# Variants of a minibinder against a DUF3800 domain-containing protein

The target was a DUF3800 domain-containing protein from Streptomycetaceae.

Target sequence: MGMVMFVDETTSGDRGAGWGIEIAEERLALRELIRRRVFQEVAEYNARTPGVFQGLVQPEDTERVLNGYALRTPRRIDPEAQSELALKAFAGNGFLVLVGERQVTGLDEEIEPALGTEVTFLKLVPLVGG

Starting binder sequence: SRKLRVIAKELRNIVADMARRYGVSKEQIDRIVDLAKENLSEEDYQRVREIAEENAGNPNEAAYAIADYMAERELVLGLGIALQVLRSQ

Modelled complex:
């Protein structure tokens, strides 16, 4: 039914440019929404010249840099593995999800992505010096 | 803003839940205070420090009170810091 806008924010107030994704379902669980986001960002990364992964959660064997995660050795990212990392991160409060102004706290909670719904992914600022 | 208030309330609830479930050490409170000094306004840092001192014998209560203060002030950065400190142990 509509274009859902994904927007990333941090607890320090940084806000990224949004992007949209088409969702045909009237309802879907938050876990599926997260999975679709991760599959999209992995697909975009895998299709490009190797560089910085600008996705939701840190992949394995990377280091945090100013605008994402740098892989020590160029490689494709496994979207299934990355999705599992993202779901674990959500379950451990590594990021929060808001649909509009309402927070969604459970992976099995259904959302209704209609009429230009904005989904905010709020990421925590890393504690290390940096 | 209304979004900021929603975020602060939820982060406060998560911090409180972690403090209740896993306990809070004095070291974690000290770390929260140190990071508050680096990241928050002087006024908010001083209040966080005072709350920690008022609750020195009970780190769980310090965490609840710090989280409540930060939520009331809509200090999303502060609440994010507290949550990450509690998770890092």
């Amino acid at each position: 039914m509509g274009m859902v806008m994904f927007v990333d924010e941090t607890t320090s107030g940084d806000r990224g440019a949004g992007w949209g994704i088409e969702i045909a379902e009237e309802r879907l669980a938050l876990r599926e929404l997260i999975r679709r986001r991760v599959f999209q960002e992995v697909a975009e990364y895998n299709a490009r010249t190797p560089g910085v992964f600008q996705g939701l959660v840190q992949p394995e064997d990377t280091e945090r840099v100013l605008n994402g995660y740098a892989l020590r050795t160029p490689r494709r990212i496994d979207p299934e593995a990355q999705s599992e990392l993202a779901l674990k991160a959500f379950a451990g409060n590594g990021f929060l999800v808001l649909v509009g102004e309402r927070q969604v706290t459970g992976l099995d909670e259904e959302i209704e992505p209609a009429l230009g719904t904005e989904v905010t992914f709020l990421k925590l600022v890393p504690l290390v010096g940096g | 803003s209304r979004k900021l208030r929603v975020i602060a309330k939820e982060l406060r609830n998560i911090v409180a839940d972690m403090a209740r479930r896993y306990g809070v050490s004095k070291e974690q409170i000290d770390r929260i205070v140190d990071l508050a000094k680096e990241n928050l306004s002087e006024e908010d840092y001083q209040r966080v420090r005072e709350i920690a001192e008022e609750n020195a014998g009970n780190p769980n209560e310090a965490a609840y009170a710090i989280a409540d203060y930060m939520a009331e002030r809509e200090l999303v950065l502060g609440l994010g810091i507290a949550l990450q400190v509690l998770r890092s142990q």

Every structure and every effect on binding described here was predicted by computation rather than measured.

## Q84->F

The Q84->F variant was predicted to bind worse than the starting design, which served as the first reference. The edit replaced a polar amide in binder helix 5 with an aromatic ring. Neither design could be placed reliably on the target, so no contacts explained the decline.

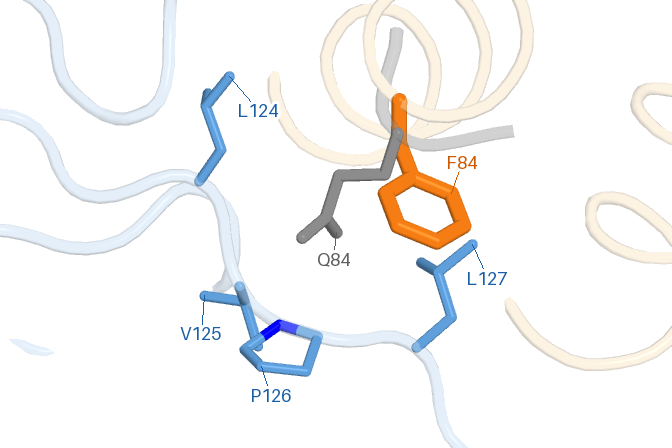
Binder edit Q84->F, with the old side chain in gray, the new one in orange and target L124, V125, P126 and L127 in blue. Dashes in these pictures mark polar contacts in a single prediction; a bond that most other predictions lack is treated as absent in the text.

## E10->N

The computed affinity of the E10->N variant was lower than that of the reference. The edit shortened a side chain in binder helix 1 and removed its negative charge. The binding mode remained uncertain, leaving the cause unclear, and E10 was retained.

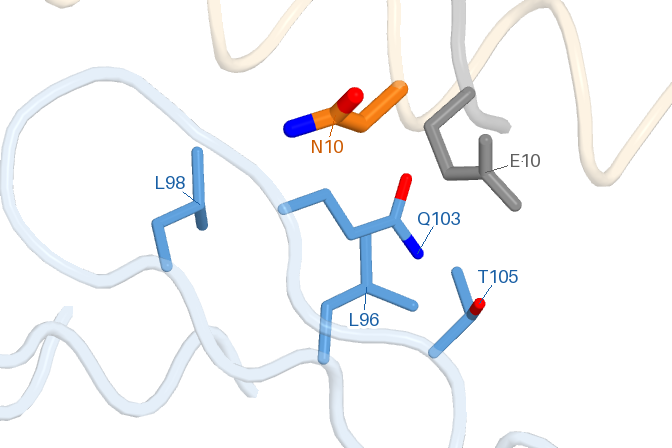
Binder edit E10->N with target L96, L98, Q103 and T105.

## K3->A

K3->A, when placed in the reference, shifted predicted binding unfavorably. Losing a long, positively charged side chain from helix 1 may have mattered, although there was no dependable model of the complex to show how. The edit was dropped.

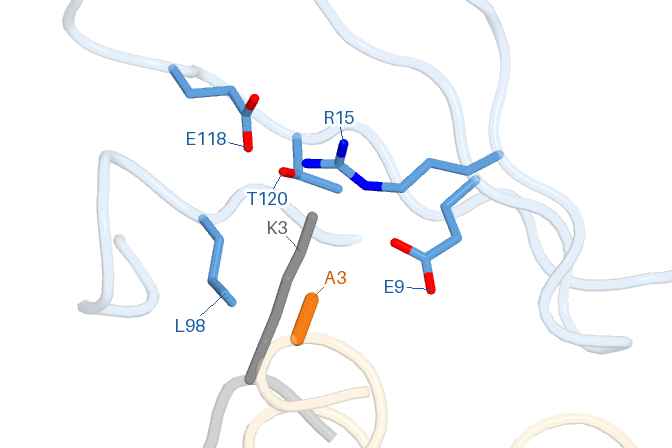
Binder edit K3->A with target E9, R15, L98, E118 and T120.

## K3->R and R87->L

The variant combining K3->R and R87->L was predicted to bind about as well as the reference. It preserved a positive charge in helix 1, removed one from helix 5 and still lacked a well-defined position on the target. The edits could have been individually neutral or could have offset each other. The starting design remained the reference.

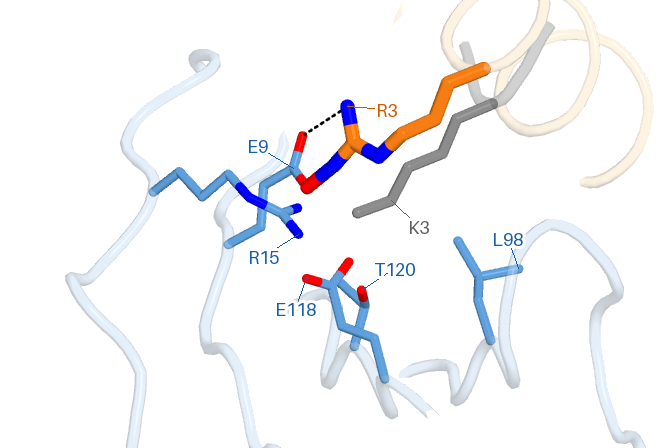
Binder edit K3->R with target E9, R15, L98, E118 and T120.

## K3->R and R31->L

With K3->R and R31->L together, modelled affinity was higher than that of the reference, and the binder now adopted a credible pose. Binder R3 formed a salt bridge with target E9 and a hydrogen bond to target T120, despite lying near the like charge of target R15. Binder L31, in helix 2, made no consistent contact with the target.

The guanidinium group of arginine can engage a carboxylate and a hydroxyl at once, which suits this site. However, L31 might have acted through the binder's fold, and the gain could not be assigned to either edit alone. Both were carried forward.

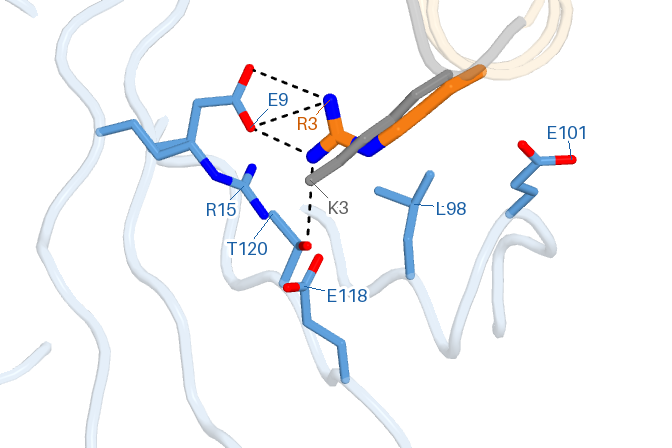
Binder edit K3->R with target residues including E9, R15, E101 and T120.

## I14->A

Introducing I14->A shifted predicted binding favorably. Both isoleucine and alanine at this helix 1 position rested against target N93, but the surrounding contacts changed. Binder L11 gained packing with target T11 and L122, and binder D17 gained a hydrogen bond to target N93. Meanwhile, binder Q84 lost contact with target P126, and binder R87 lost its hydrogen bond to the backbone of target N93. The smaller side chain plausibly let helix 1 settle more closely against the target. This variant became the reference.

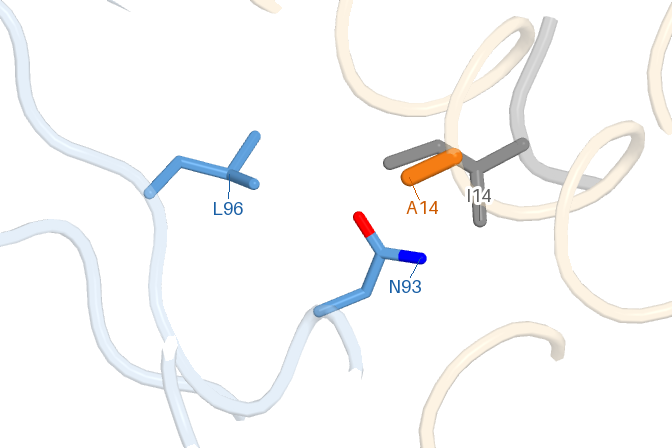
Binder edit I14->A with target N93 and L96.

## R3->E

The R3->E variant was predicted to bind far worse and could no longer be positioned with confidence. In the reference, binder R3 paired with target E9 while lying close to target R15. A glutamate might in principle have suited that arginine, but the result suggested that complementing target E9 mattered more. R3 was retained.

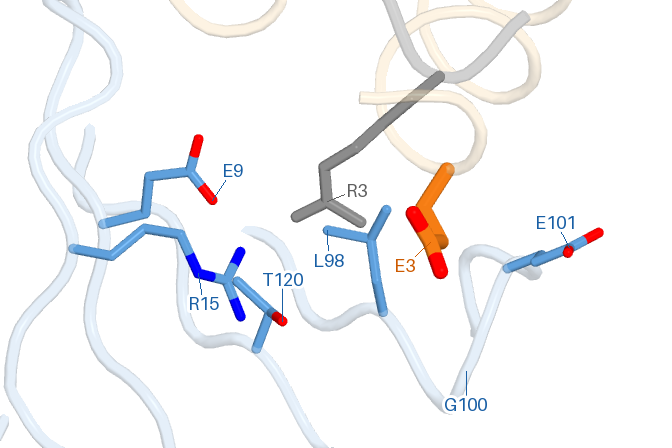
Binder edit R3->E with target residues including E9, R15 and T120.

## Q84->L

The expected affinity of the Q84->L variant was about the same as that of the reference. Binder Q84 lay against target L124 and L127 and hydrogen-bonded to the backbone of target V125. Leucine gave up that bond but kept the packing and extended it to target P126, while binder V85 lost contact with target L127. The gains and losses may have balanced, and the edit was not adopted.

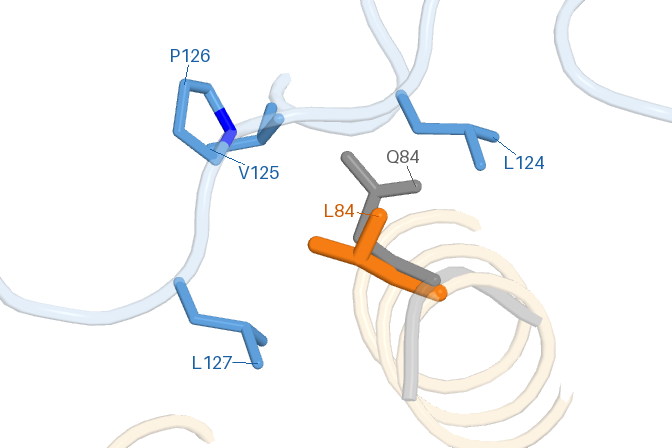
Binder edit Q84->L with target L124, V125, P126 and L127.

## I7->L

I7->L, when placed in the reference, improved computed binding. Binder I7, in helix 1, had packed against target L122, whereas leucine only grazed target E9, L98 and L122. Binder A14 also lost its packing with target N93. Leucine generally favors helices more than the β-branched isoleucine does, which may have helped, but the contacts themselves did not explain the gain. The edit was carried forward.

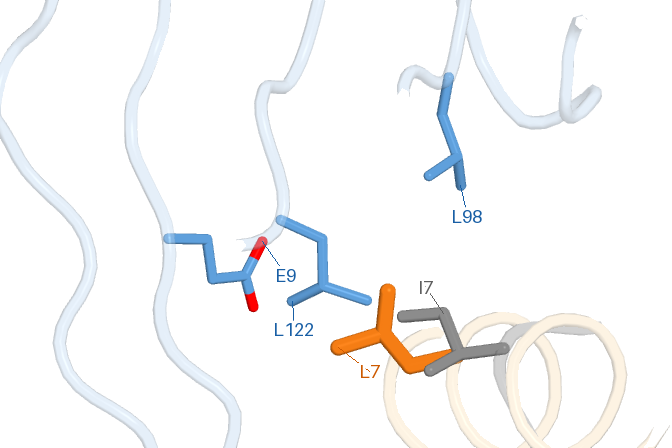
Binder edit I7->L with target E9, L98 and L122.

## V85->Y

The V85->Y variant was predicted to bind far worse than the reference. Both residues at this helix 5 position contacted target L127, so the large loss had no evident source in the contacts. The bulky phenol ring may have been harder to accommodate than the compact valine, which was retained.

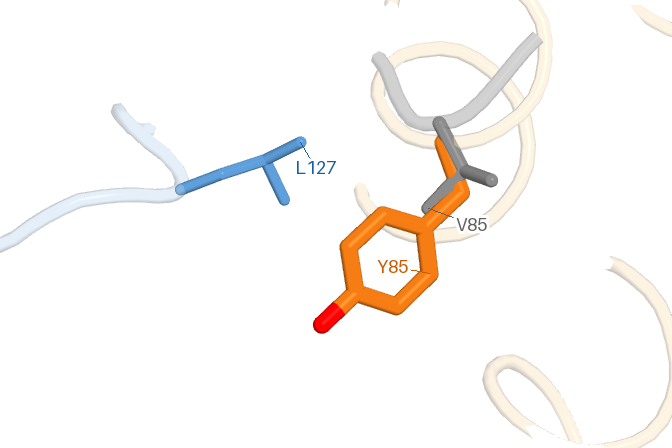
Binder edit V85->Y with target L127.

## Q84->R

The modelled affinity of the Q84->R variant was much lower, and its placement on the target became unreliable. Glutamine had combined packing against target L124 and L127 with a hydrogen bond to the backbone of target V125. Since leucine had been tolerated here, the charge or length of arginine beside this nonpolar stretch was a likelier cause than loss of the bond. The reference was unchanged.

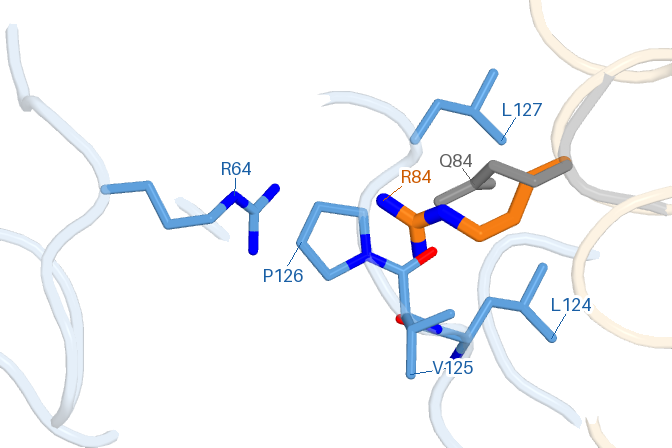
Binder edit Q84->R, laid onto the reference pose, with target R64 and L124 to L127.

## V76->H and G80->I

Together, V76->H and G80->I shifted predicted binding very unfavorably and left no convincing binding mode. In helix 5 of the reference, V76 sat against target T11, and G80 lightly touched target T11 and L124. Isoleucine may have crowded a space that only a small residue could occupy, or the more polar histidine may have substituted poorly for valine. The two effects were not separated, and neither edit was kept.

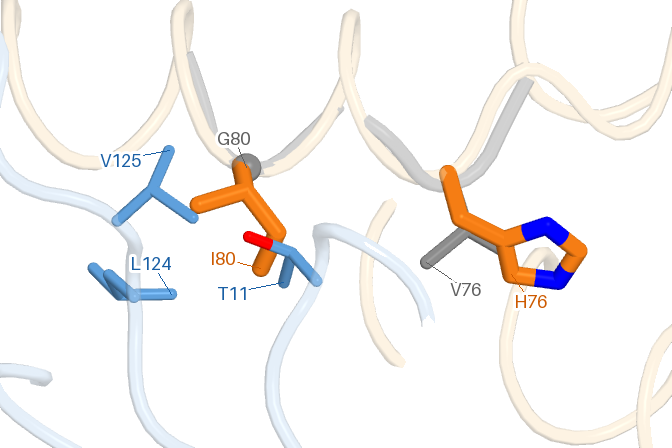
Binder edits V76->H and G80->I, laid onto the reference pose, with target T11, L124 and V125.

## S88->T

The S88->T variant was predicted to bind about as well as the reference. In this loop near the binder's C terminus, serine and threonine each made only glancing contact with target L127. The added methyl group apparently mattered little at the edge of the interface, and S88 was retained.

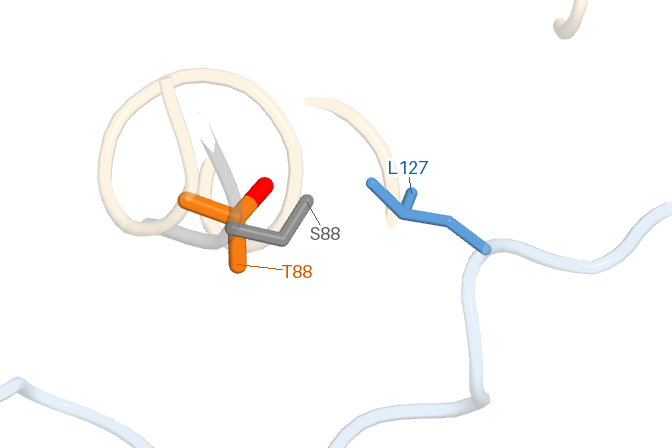
Binder edit S88->T with target L127.

## R3->Y and M18->E

With R3->Y and M18->E, computed affinity was far below that of the reference, and no trustworthy pose remained. The edits lay toward opposite ends of helix 1. Tyrosine could not reproduce the salt bridge between binder R3 and target E9, while glutamate introduced a charge where binder M18 had leaned on target N93. Either or both could have caused the loss, and both were discarded.

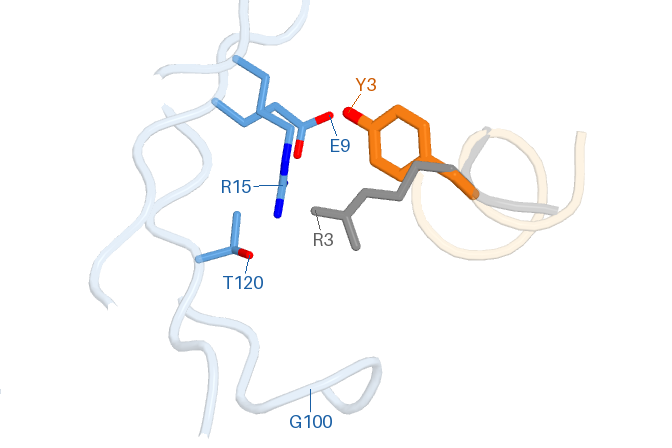
Binder edit R3->Y, laid onto the reference pose, with target E9, R15, G100 and T120.

## R3->E in the L7 background

R3->E, placed in the reference that now carried L7, sharply weakened predicted binding and again left the pose unresolved. Binder R3 had supplied a salt bridge to target E9 and a hydrogen bond to target T120. The same result in both backgrounds supported the inference that a negative charge was poorly tolerated opposite target E9. The reference kept R3.

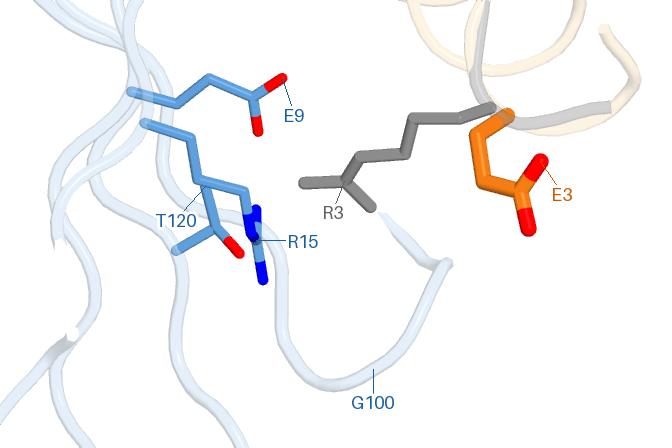
Binder edit R3->E, laid onto the reference pose, with target E9, R15, G100 and T120.

## R87->L

The R87->L variant was predicted to bind far worse. Binder R87, in helix 5, had hydrogen-bonded to the backbone of target G92 and lain along target N93 and G94. Of these contacts, leucine kept only that with N93. Binder A14 gained packing with target N93, while binder L83 lost it.

The target loop seemed to favor a long hydrogen-bond donor, and R87 was retained. In hindsight, R87->L may have masked a benefit of K3->R when the two were combined.

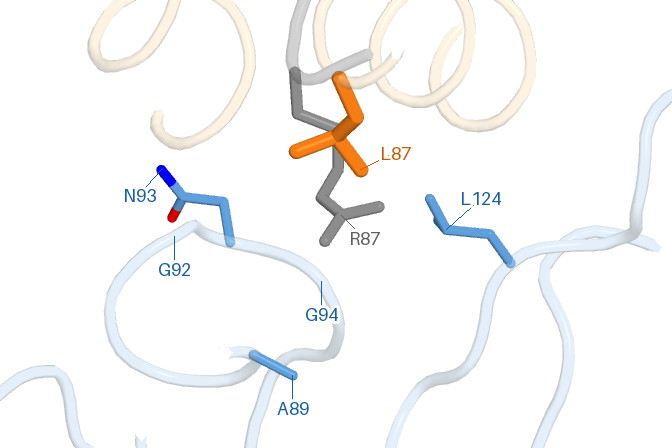
Binder edit R87->L with target A89, G92, N93, G94 and L124.

## R87->Y

The expected affinity of the R87->Y variant was much lower than that of the reference. Tyrosine contacted target N93, L96 and L124 but, like leucine, made no bond to the backbone of target G92. Elsewhere, binder E10 exchanged packing against target Q103 for a hydrogen bond to its backbone. Target T11 gained contact with binder L77 and lost it with binder L11, and binder M18 parted from target N93. New hydrophobic packing apparently did not compensate for the lost interactions, and the edit was dropped.

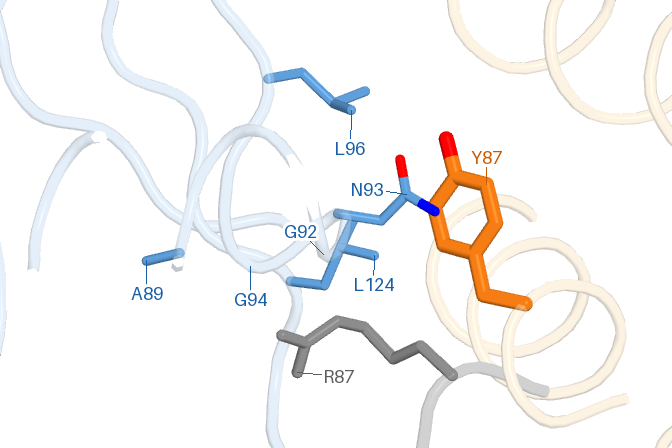
Binder edit R87->Y with target residues including G92, N93, L96 and L124.

## A14->M

Introducing A14->M shifted modelled binding very unfavorably, and the binder no longer had a well-supported position. Binder A14 had only brushed target N93 and L96, but such light contact did not necessarily mean there was room to fill. Both isoleucine and methionine fared worse than alanine, suggesting that bulk here held helix 1 away from the target. A14 was retained.

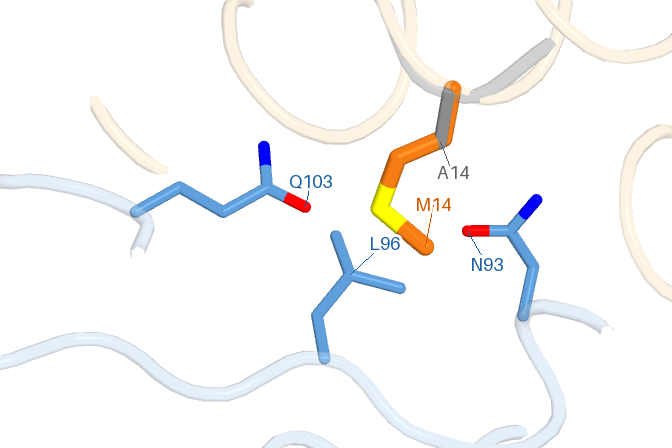
Binder edit A14->M, laid onto the reference pose, with target N93, L96 and Q103.

## E10->A

The E10->A variant was predicted to bind better than the reference. Binder E10 had both hydrogen-bonded to and packed against target Q103. Alanine kept the packing without the bond, and binder A14 regained its packing with target N93.

Charge removal alone was an incomplete explanation, because neutral asparagine had been unfavorable in the starting design. The small size and strong helix preference of alanine may have helped seat helix 1, whereas asparagine is a poor helix former. The edit was kept.

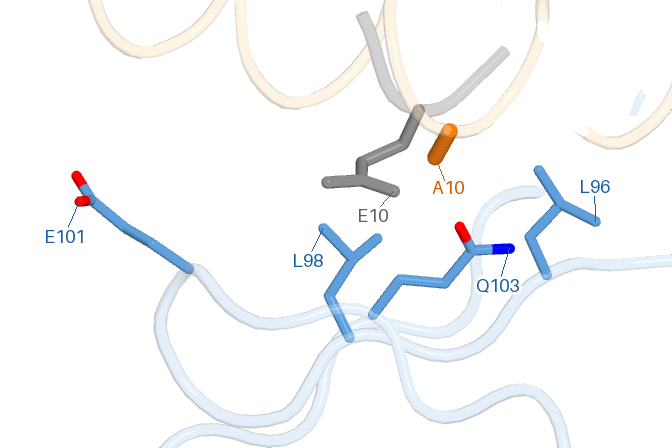
Binder edit E10->A with target L96, L98, E101 and Q103.

## K3->R, I7->L, E10->A, I14->A and R31->L combined

The best design of the series carried these five edits. It was predicted to bind far better than the starting design, with a confidently modelled interface.

Final binder sequence: SRRLRVLAKALRNAVADMARRYGVSKEQIDLIVDLAKENLSEEDYQRVREIAEENAGNPNEAAYAIADYMAERELVLGLGIALQVLRSQ

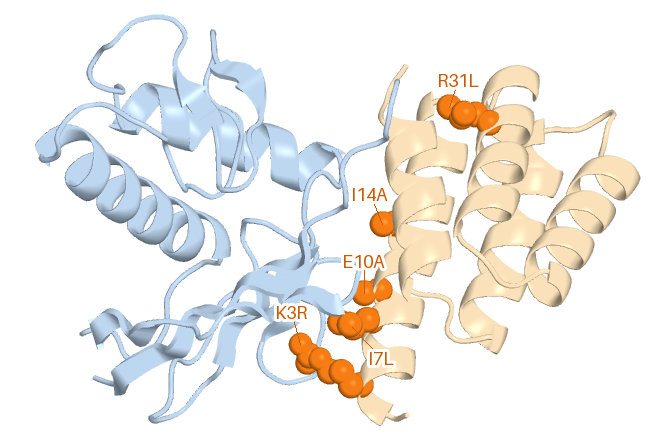
The whole final complex, with the target in pale blue, the binder in pale orange and side chains that differ from the start as orange spheres.

The predictions favored an interface built from binder helices 1 and 5, with nonpolar packing flanked by polar anchors. At the start of helix 1, binder R3 engaged target E9 and T120, while binder R2 formed a salt bridge with target E101 and binder V6 lay against the same residue. In the final model, binder L7 met target L98, and binder L11 met target T11, L96 and L122. The small binder residues A10 and A14 fitted against target Q103 and against target N93 and L96, respectively. Further along, binder D17 and M18 contacted target N93, and binder R21 hydrogen-bonded to the backbone of target A91.

In helix 5, binder V76 and L77 engaged target T11 and S12, partly through a hydrogen bond between backbones, and binder L83, Q84 and V85 covered the patch formed by target L124 and L127. Binder R87 reached the backbone of target G92. Binder positions 2, 6, 11, 17, 21, 77 and 83 were never varied, so their roles rested on modelled contacts alone.

Among the binder positions varied, the predictions favored arginine at 3 and 87, leucine at 7, alanine at 10 and 14, glutamine or leucine at 84 and a compact valine at 85, with serine or threonine equally acceptable at 88. They disfavored a negative charge at 3, bulk at 14, arginine at 84 and leucine at 87, as well as the aromatic residues tried at 84, 85 and 87. On the weaker evidence of paired edits, they also favored leaving binder M18, V76 and G80 unchanged.